# A nanobody against an archaeal Roadblock/LAMTOR2 domain

A phenylalanine in the C-terminal loop of this archaeal Roadblock/LAMTOR2 domain-containing protein marked the binding site, with the nanobody's CDR2 gathered around its ring. All structures and outcomes here were computed, and none was measured at the bench.

Target sequence: MVSRENIDSVRESMDSFLKSIFGNSLMLWVLVTREGYEVLGNSNNDVLYKQVMSATMSYIYVTAHKSLKRFLGNVHVYSVVVNIRHSDKDYSAVVMFHPLFFLVMMFEREALCKFTENEKEIERALSSHVGRLFTKK

Starting nanobody: QVQLQESGGGLVQAGGSLRLSCAASGSIERFAYFGWYRQAPGKQRELVAVITSGETMYADSVKGRFTISRDNAKNTVYLQMDSLRPEDTAVYYCNAQLNGYYGEAYWGQGTQVTVSS

Structure prediction before any mutation:
Amino acid sequence: MVSRENIDSVRESMDSFLKSIFGNSLMLWVLVTREGYEVLGNSNNDVLYKQVMSATMSYIYVTAHKSLKRFLGNVHVYSVVVNIRHSDKDYSAVVMFHPLFFLVMMFEREALCKFTENEKEIERALSSHVGRLFTKK
Amino acid sequence: QVQLQESGGGLVQAGGSLRLSCAASGSIERFAYFGWYRQAPGKQRELVAVITSGETMYADSVKGRFTISRDNAKNTVYLQMDSLRPEDTAVYYCNAQLNGYYGEAYWGQGTQVTVSS
């Protein structure tokens, strides 16, 4: 028996959800391993650009979590935001935690308030969509 | 310290089959998941398949051709690869992440799979 909610369906659903929040400000999103290797994503404007941002943000999350845990003990890092100015434009890059995969996003800086206002909703959508990637036996 | 050891790679004709194994140095029930990733020359490492205690996930490019499975008694995870194609040629890596909110991840050394046309 083959039941197929394929990865493309999950990708489309996640893309629509994130676009409903960020609109045209959304530049990329990707689910990645702890080391930044892509599981699923919806930006192909520049494969190297996506790969570099994924690796960088994953490293930043891991480093931040390790450091904070060492000094504070039990701590949960929901996300890390890095605000960037490049070529006279401002962007935000975000890594959000999930037990299996990180979500890395990049969007125009003016949409950062949309992220902060909707962080819990994005976290819940992330968990739901990751769950849909798996097939039970 | 966890060690992961891949085996089963080799040269195979297109349409053929191989089974990869990933042996863990301890109980595989300690891990939230195991995964297989692959990296072809000049490309980034990409996901192939993931298995948890009761669920599986496959990249679209291998769904229906590859099967991931686990044997808790042997502390081993397998990747059965059927209907192999030249584009499946890559180094295949086993990966595992320990249970827990901040579980550490481990990688094997990789095993080469070459599919000739």

Numbering runs sequentially along each chain, with no antibody scheme applied. That phenylalanine was target Phe134, met by binder Val50, Glu55 and Met57. CDR3 reached toward target His65, His76 and Phe97, while framework Trp107 lay against target Glu35 and Tyr37. Each mutant was compared with the parent sequence, meaning the best design up to that point.

## The Glu35 loop and the hydrophobic patches

The predicted outcome of S53D/A105S was a gain in binding. Binder Ala105, in CDR3, had only grazed target Glu35, whereas serine hydrogen-bonded to it and rested against Arg34. A small hydroxyl is a natural partner for a carboxylate. In CDR2, Ser53 had made no stable contact, and aspartate just brushed target Lys137. This comparison could not separate the mutations, and both entered the parent sequence.

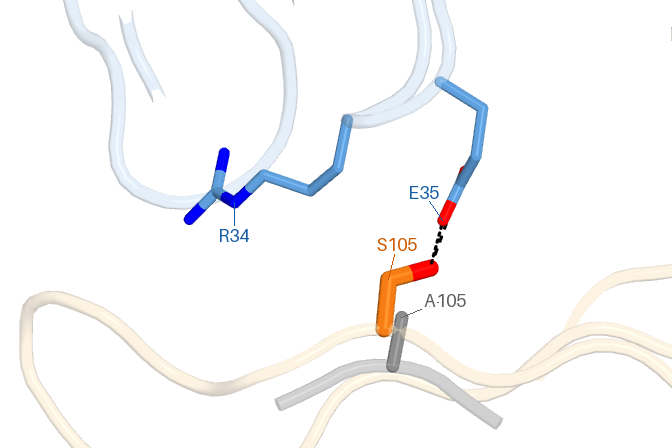
A105S beside target Arg34 and Glu35, with the old side chain gray, the new one orange and target residues blue, as in all the close-ups. Throughout, dashed lines are the polar contacts of just the one model drawn; the text follows the consensus of the predictions, so the two can differ.

Where M57I was made, predicted affinity slipped. The binder's methionine in CDR2 had lain against target Phe101, Leu133 and Phe134. Isoleucine kept the latter pair and picked up Ile7, but lost Phe101. Backbone hydrogen bonds from binder Gly54 and Thr56 to target Lys137 and Thr135 also disappeared. A shorter, β-branched side chain probably fitted the patch less well and unsettled the neighboring backbone.

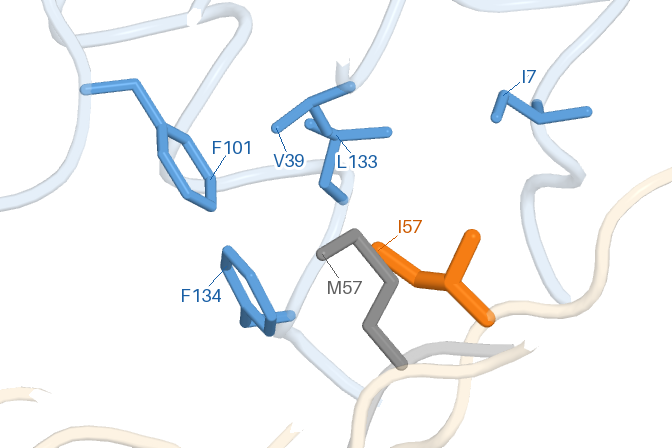
M57I among target Ile7, Val39, Phe101, Leu133 and Phe134.

S105A was strongly unfavorable for modelled binding. Alanine still touched target Arg34 but could not hydrogen-bond to Glu35. Because Asp53 remained, this reversion isolated the serine and pointed to its hydroxyl as a major contributor.

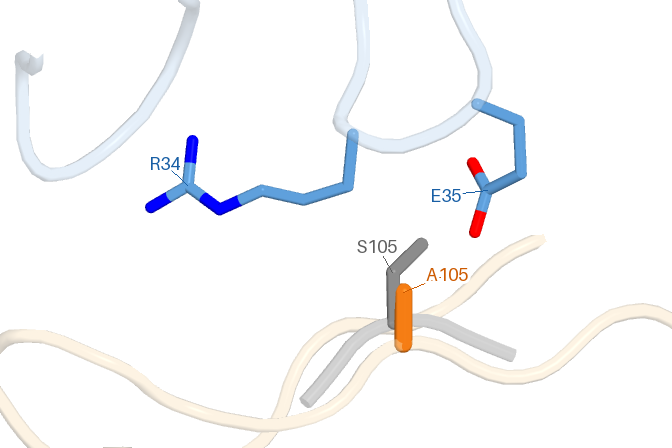
S105A next to target Arg34 and Glu35.

Predicted engagement of the target by the Y101I/Y102T mutant waned. Both CDR3 tyrosines had leaned on target His76 and Phe97, and Tyr102 also touched His65 and hydrogen-bonded to His76 and the Val77 backbone. Ile101 made only glancing contacts. Thr102 met target Tyr61, His65 and Phe97 and hydrogen-bonded to His65, but no longer reached His76 or Val77. Lost aromatic surface may explain the decline, though either mutation could have been responsible.

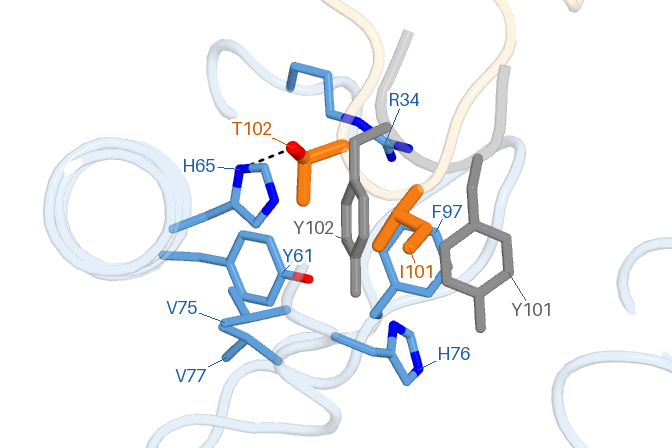
Y101I/Y102T with target Arg34, Tyr61, His65, His76, Val77 and Phe97.

With M57W applied, binding was presumably much reduced. The mutant could not be placed reliably on the target, so its contacts were unknown. Taken with the isoleucine result, this suggested that the patch at target Phe101, Leu133 and Phe134 suited a slender, flexible chain better than a branched one or a rigid indole.

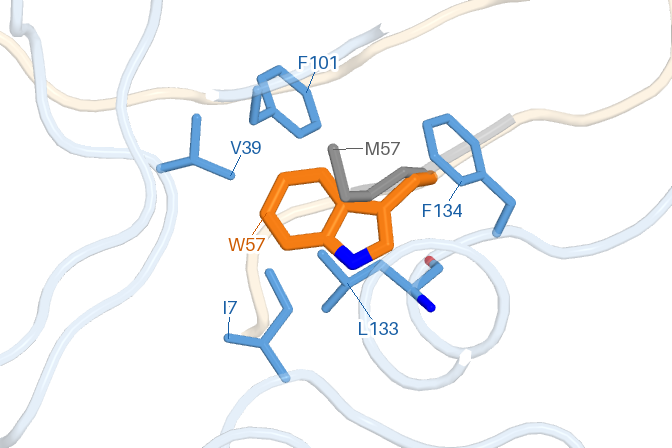
M57W, laid onto the earlier design's pose, with target Phe101, Leu133 and Phe134.

The computed outcome of S105F was a large loss of binding. No trustworthy complex emerged. Phenylalanine, like alanine, lacked the hydroxyl that had bonded to target Glu35, and its ring may also have crowded Arg34.

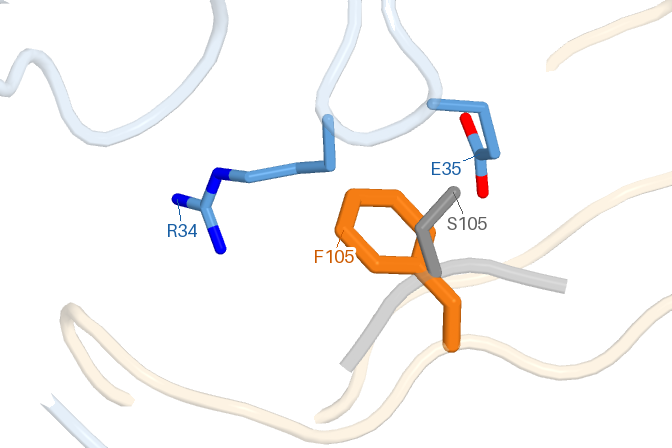
S105F near target Arg34 and Glu35.

## CDR2 and the contact with Phe97

Where A59I/Y101L was made, predicted affinity fell sharply. Binder residue 59, in CDR2, only skimmed target Ile7 as either alanine or isoleucine. Leu101 kept the tyrosine's contact with target Phe97 but lost His76. Hydrogen bonds from binder Gln97 to the target Pro99 backbone and from Trp107 to Glu35 went too. The disturbance thus spread beyond the mutated residues, and could not be assigned to either alone.

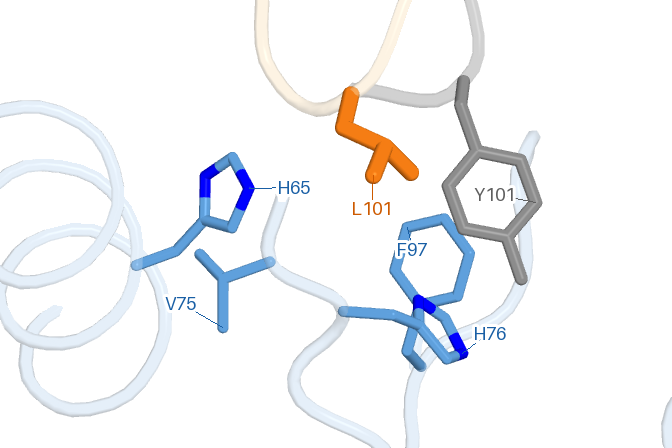
Y101L with target His65, Val75, His76 and Phe97.

T52Y/Y101V was predicted to be highly unfavorable for binding. In the parent sequence, CDR2's Thr52 touched target Phe134 and Tyr101 lay on His76 and Phe97. The mutant had no dependable binding geometry. Added bulk beside Phe134, a smaller branched residue in CDR3, or both might have been the cause.

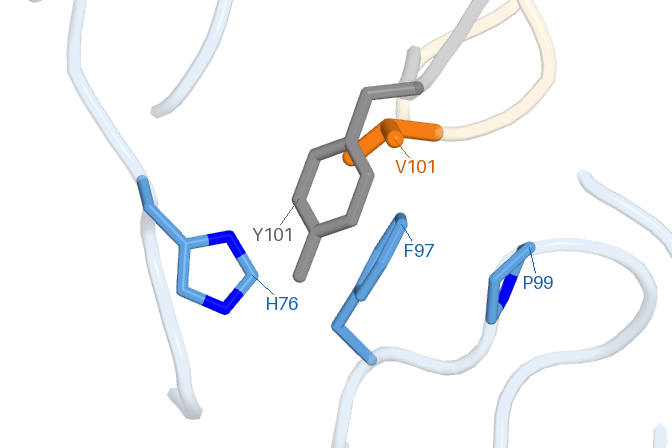
Y101V near target His76, Phe97 and Pro99.

Modelled engagement by the Y58N/Y101L mutant dropped steeply. Again the position of the nanobody was uncertain. Binder Tyr58 had made only marginal contact with target Ile7, so any role it had may have been in supporting CDR2. Leu101 had now appeared in two poor mutants, but never on its own.

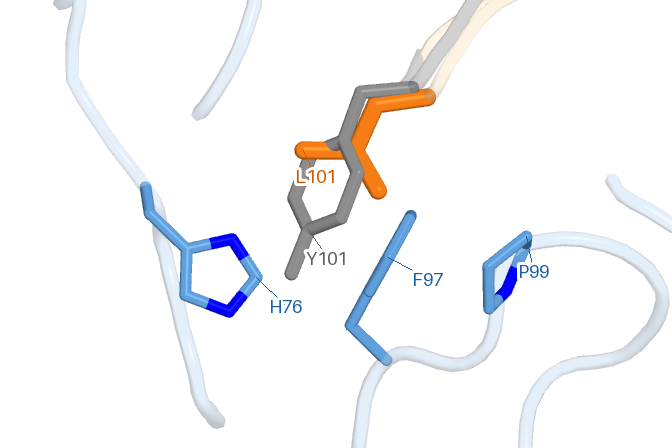
Y101L near target His76, Phe97 and Pro99.

## CDR3 between Arg34 and His76

With E104Y applied, binding was presumably greatly enhanced. Binder Glu104 had no lasting contact, while tyrosine settled against target Arg34, Glu35 and Val62. The ring offered a broad face to these side chains, and the mutation removed a negative charge that Glu35 may have repelled.

The surrounding CDR3 contacts changed too. The backbones of binder Tyr101 and Ser105 gained hydrogen bonds to target Arg34 and Glu35 respectively. Tyr101 left His76 and Phe97, and binder Gln97 lost its bond to the Pro99 backbone. This mutant became the parent sequence.

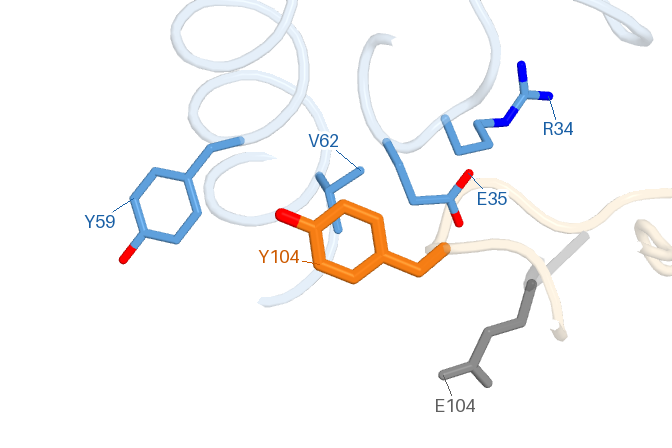
E104Y with target Arg34, Glu35, Tyr59 and Val62, the old binder laid onto the new pose.

The predicted outcome of Y102S was a loss of binding. Serine retained the tyrosine's contacts with target Tyr61, His65 and Phe97, but neither touched nor hydrogen-bonded to His76. Threonine had fallen short in the same way, which suggested that a hydroxyl was not enough here without the ring's reach and surface.

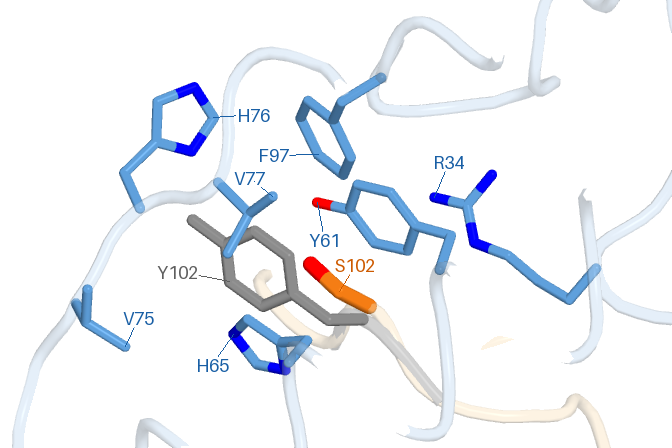
Y102S among target Tyr61, His65, His76 and Phe97.

Where Y101N was made, predicted affinity climbed. Binder residue 101 held target Arg34 through its backbone both before and after. The new contacts came from binder Gln97, which hydrogen-bonded to Arg34 and to the backbones of Pro99 and Leu100. With the tyrosine ring no longer seated on the target, a smaller residue perhaps let the loop settle more easily. Asn101 was carried into the parent sequence.

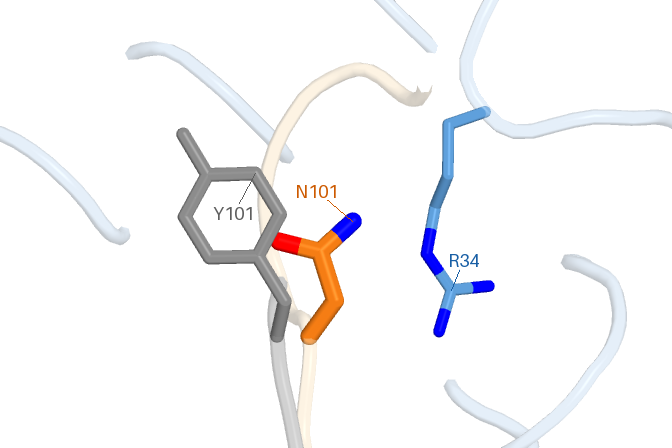
Y101N beside target Arg34.

Y104F was essentially neutral for computed binding, and the parent sequence kept tyrosine. Phenylalanine preserved the contacts with target Arg34, Glu35 and Val62 and added Tyr59. The benefit at this position apparently did not depend on the hydroxyl.

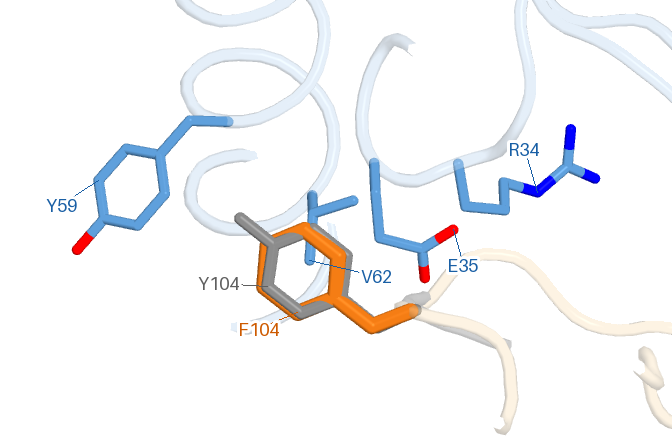
Y104F against target Arg34, Glu35, Tyr59 and Val62.

## Around Pro99, Leu100 and Arg34

Predicted engagement by the Y33H mutant persisted almost unchanged. In CDR1, binder Tyr33 had touched target Leu100 and Phe101, and the smaller histidine ring reached only Leu100. Binder Met57 also lost Phe101, and Gln97 lost its bonds to Arg34 and the Leu100 backbone. These contacts seemed dispensable, which also meant that losing Phe101 was unlikely to be the whole explanation for M57I. Tyr33 stayed.

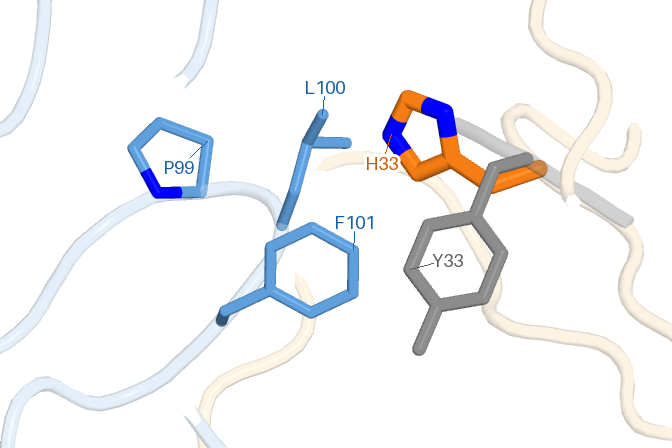
Y33H near target Pro99, Leu100 and Phe101.

With N101G applied, binding was presumably maintained. Glycine made the same backbone hydrogen bond to target Arg34, so the asparagine side chain appeared unnecessary. Binder Gln97 again gave up its bonds to Arg34 and Leu100 at little cost, casting doubt on them as the source of the Y101N gain. The parent sequence retained asparagine.

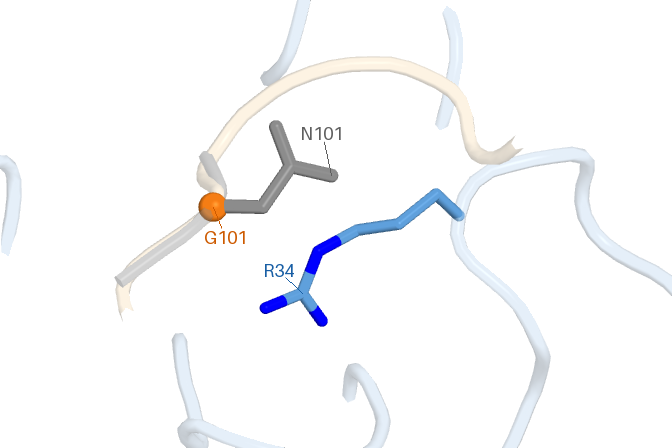
N101G beside target Arg34.

The modelled outcome of Q97Y was a severe loss of binding. At the base of the binder's CDR3, tyrosine still touched target Arg34 and bonded to the Pro99 and Leu100 backbones, and it added packing against Pro99. The hydrogen bond to Arg34 vanished, as did a framework bond from binder Gln44 to target Gln51, while new contacts formed elsewhere. The bulkier ring may have shifted the nanobody's seating, but the contacts did not account for so large a drop.

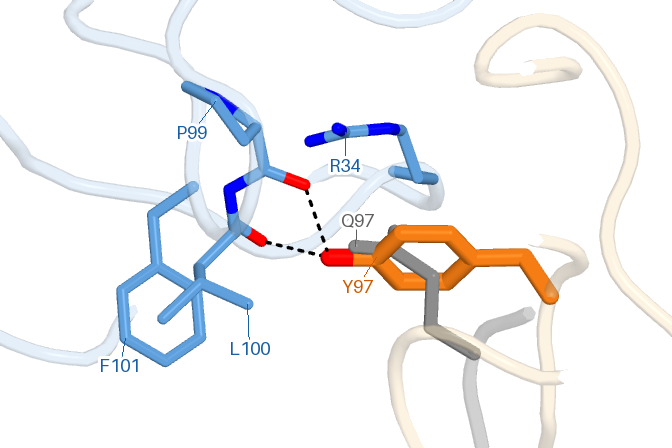
Q97Y with target Arg34, Pro99, Leu100 and Phe101.

Where Y58G/N101T was made, predicted affinity fell markedly. Binder Thr101 kept the backbone bond to target Arg34, and Gly58 skimmed Ile7 as tyrosine had, also brushing Val2. Binder Met57 lost target Phe101, Gln97 its bond to Leu100, and Trp107 its contact with Thr33, but each of those losses had been tolerated before. Glycine may have loosened CDR2, or β-branching may have strained CDR3; neither mutation was tested alone.

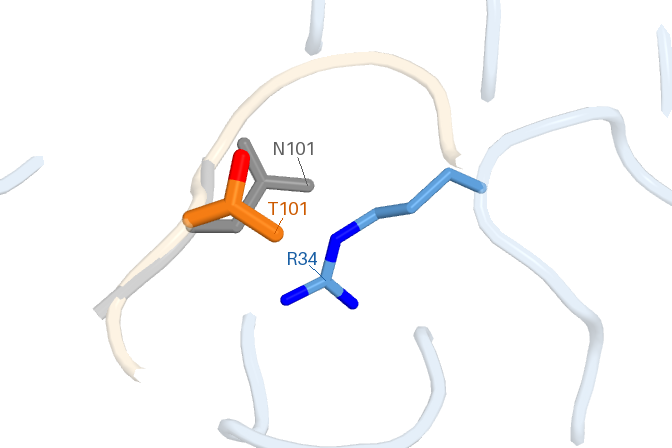
N101T beside target Arg34.

## The whole interface

The best design combined S53D, Y101N, E104Y and A105S. It had a confidently modelled interface and was predicted to bind far better than the starting nanobody.

Final sequence: QVQLQESGGGLVQAGGSLRLSCAASGSIERFAYFGWYRQAPGKQRELVAVITDGETMYADSVKGRFTISRDNAKNTVYLQMDSLRPEDTAVYYCNAQLNGNYGYSYWGQGTQVTVSS

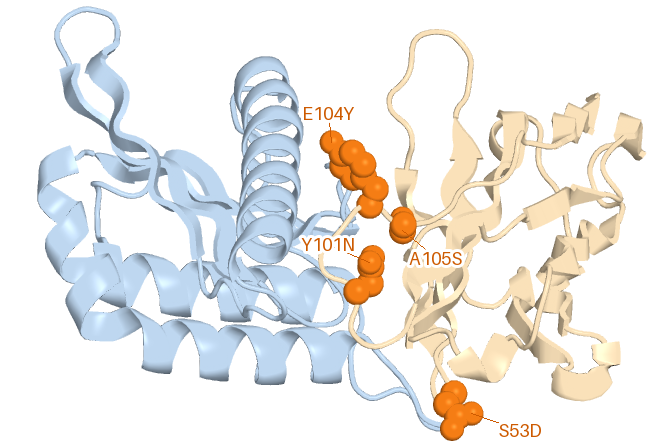
The final complex, target pale blue and binder pale orange, with side chains that differ from the start as orange spheres.

The predictions favored a CDR3 fitted closely to target Arg34 and Glu35. That meant an aromatic ring at binder position 104, either tyrosine or phenylalanine, and a serine at 105 to hydrogen-bond to Glu35. They favored tyrosine at 102, long enough to reach target His76, and glutamine over tyrosine at 97. Once Tyr104 was present, position 101 worked through its backbone, and asparagine or glycine served equally well.

On the CDR2 side, they favored a flexible methionine at 57 against target Leu133 and Phe134, with the adjacent backbone paired to Thr135 and Lys137. Binder position 33 accepted tyrosine or histidine, and the contribution of Asp53 remained unresolved.

They disfavored branching or bulk at binder position 57, alanine or phenylalanine at 105, and a short side chain at 102. Mutations at 52, 58 and 59, and aliphatic or β-branched residues at 101, all fared poorly, but only ever appeared in double mutants, so the case against each was less certain.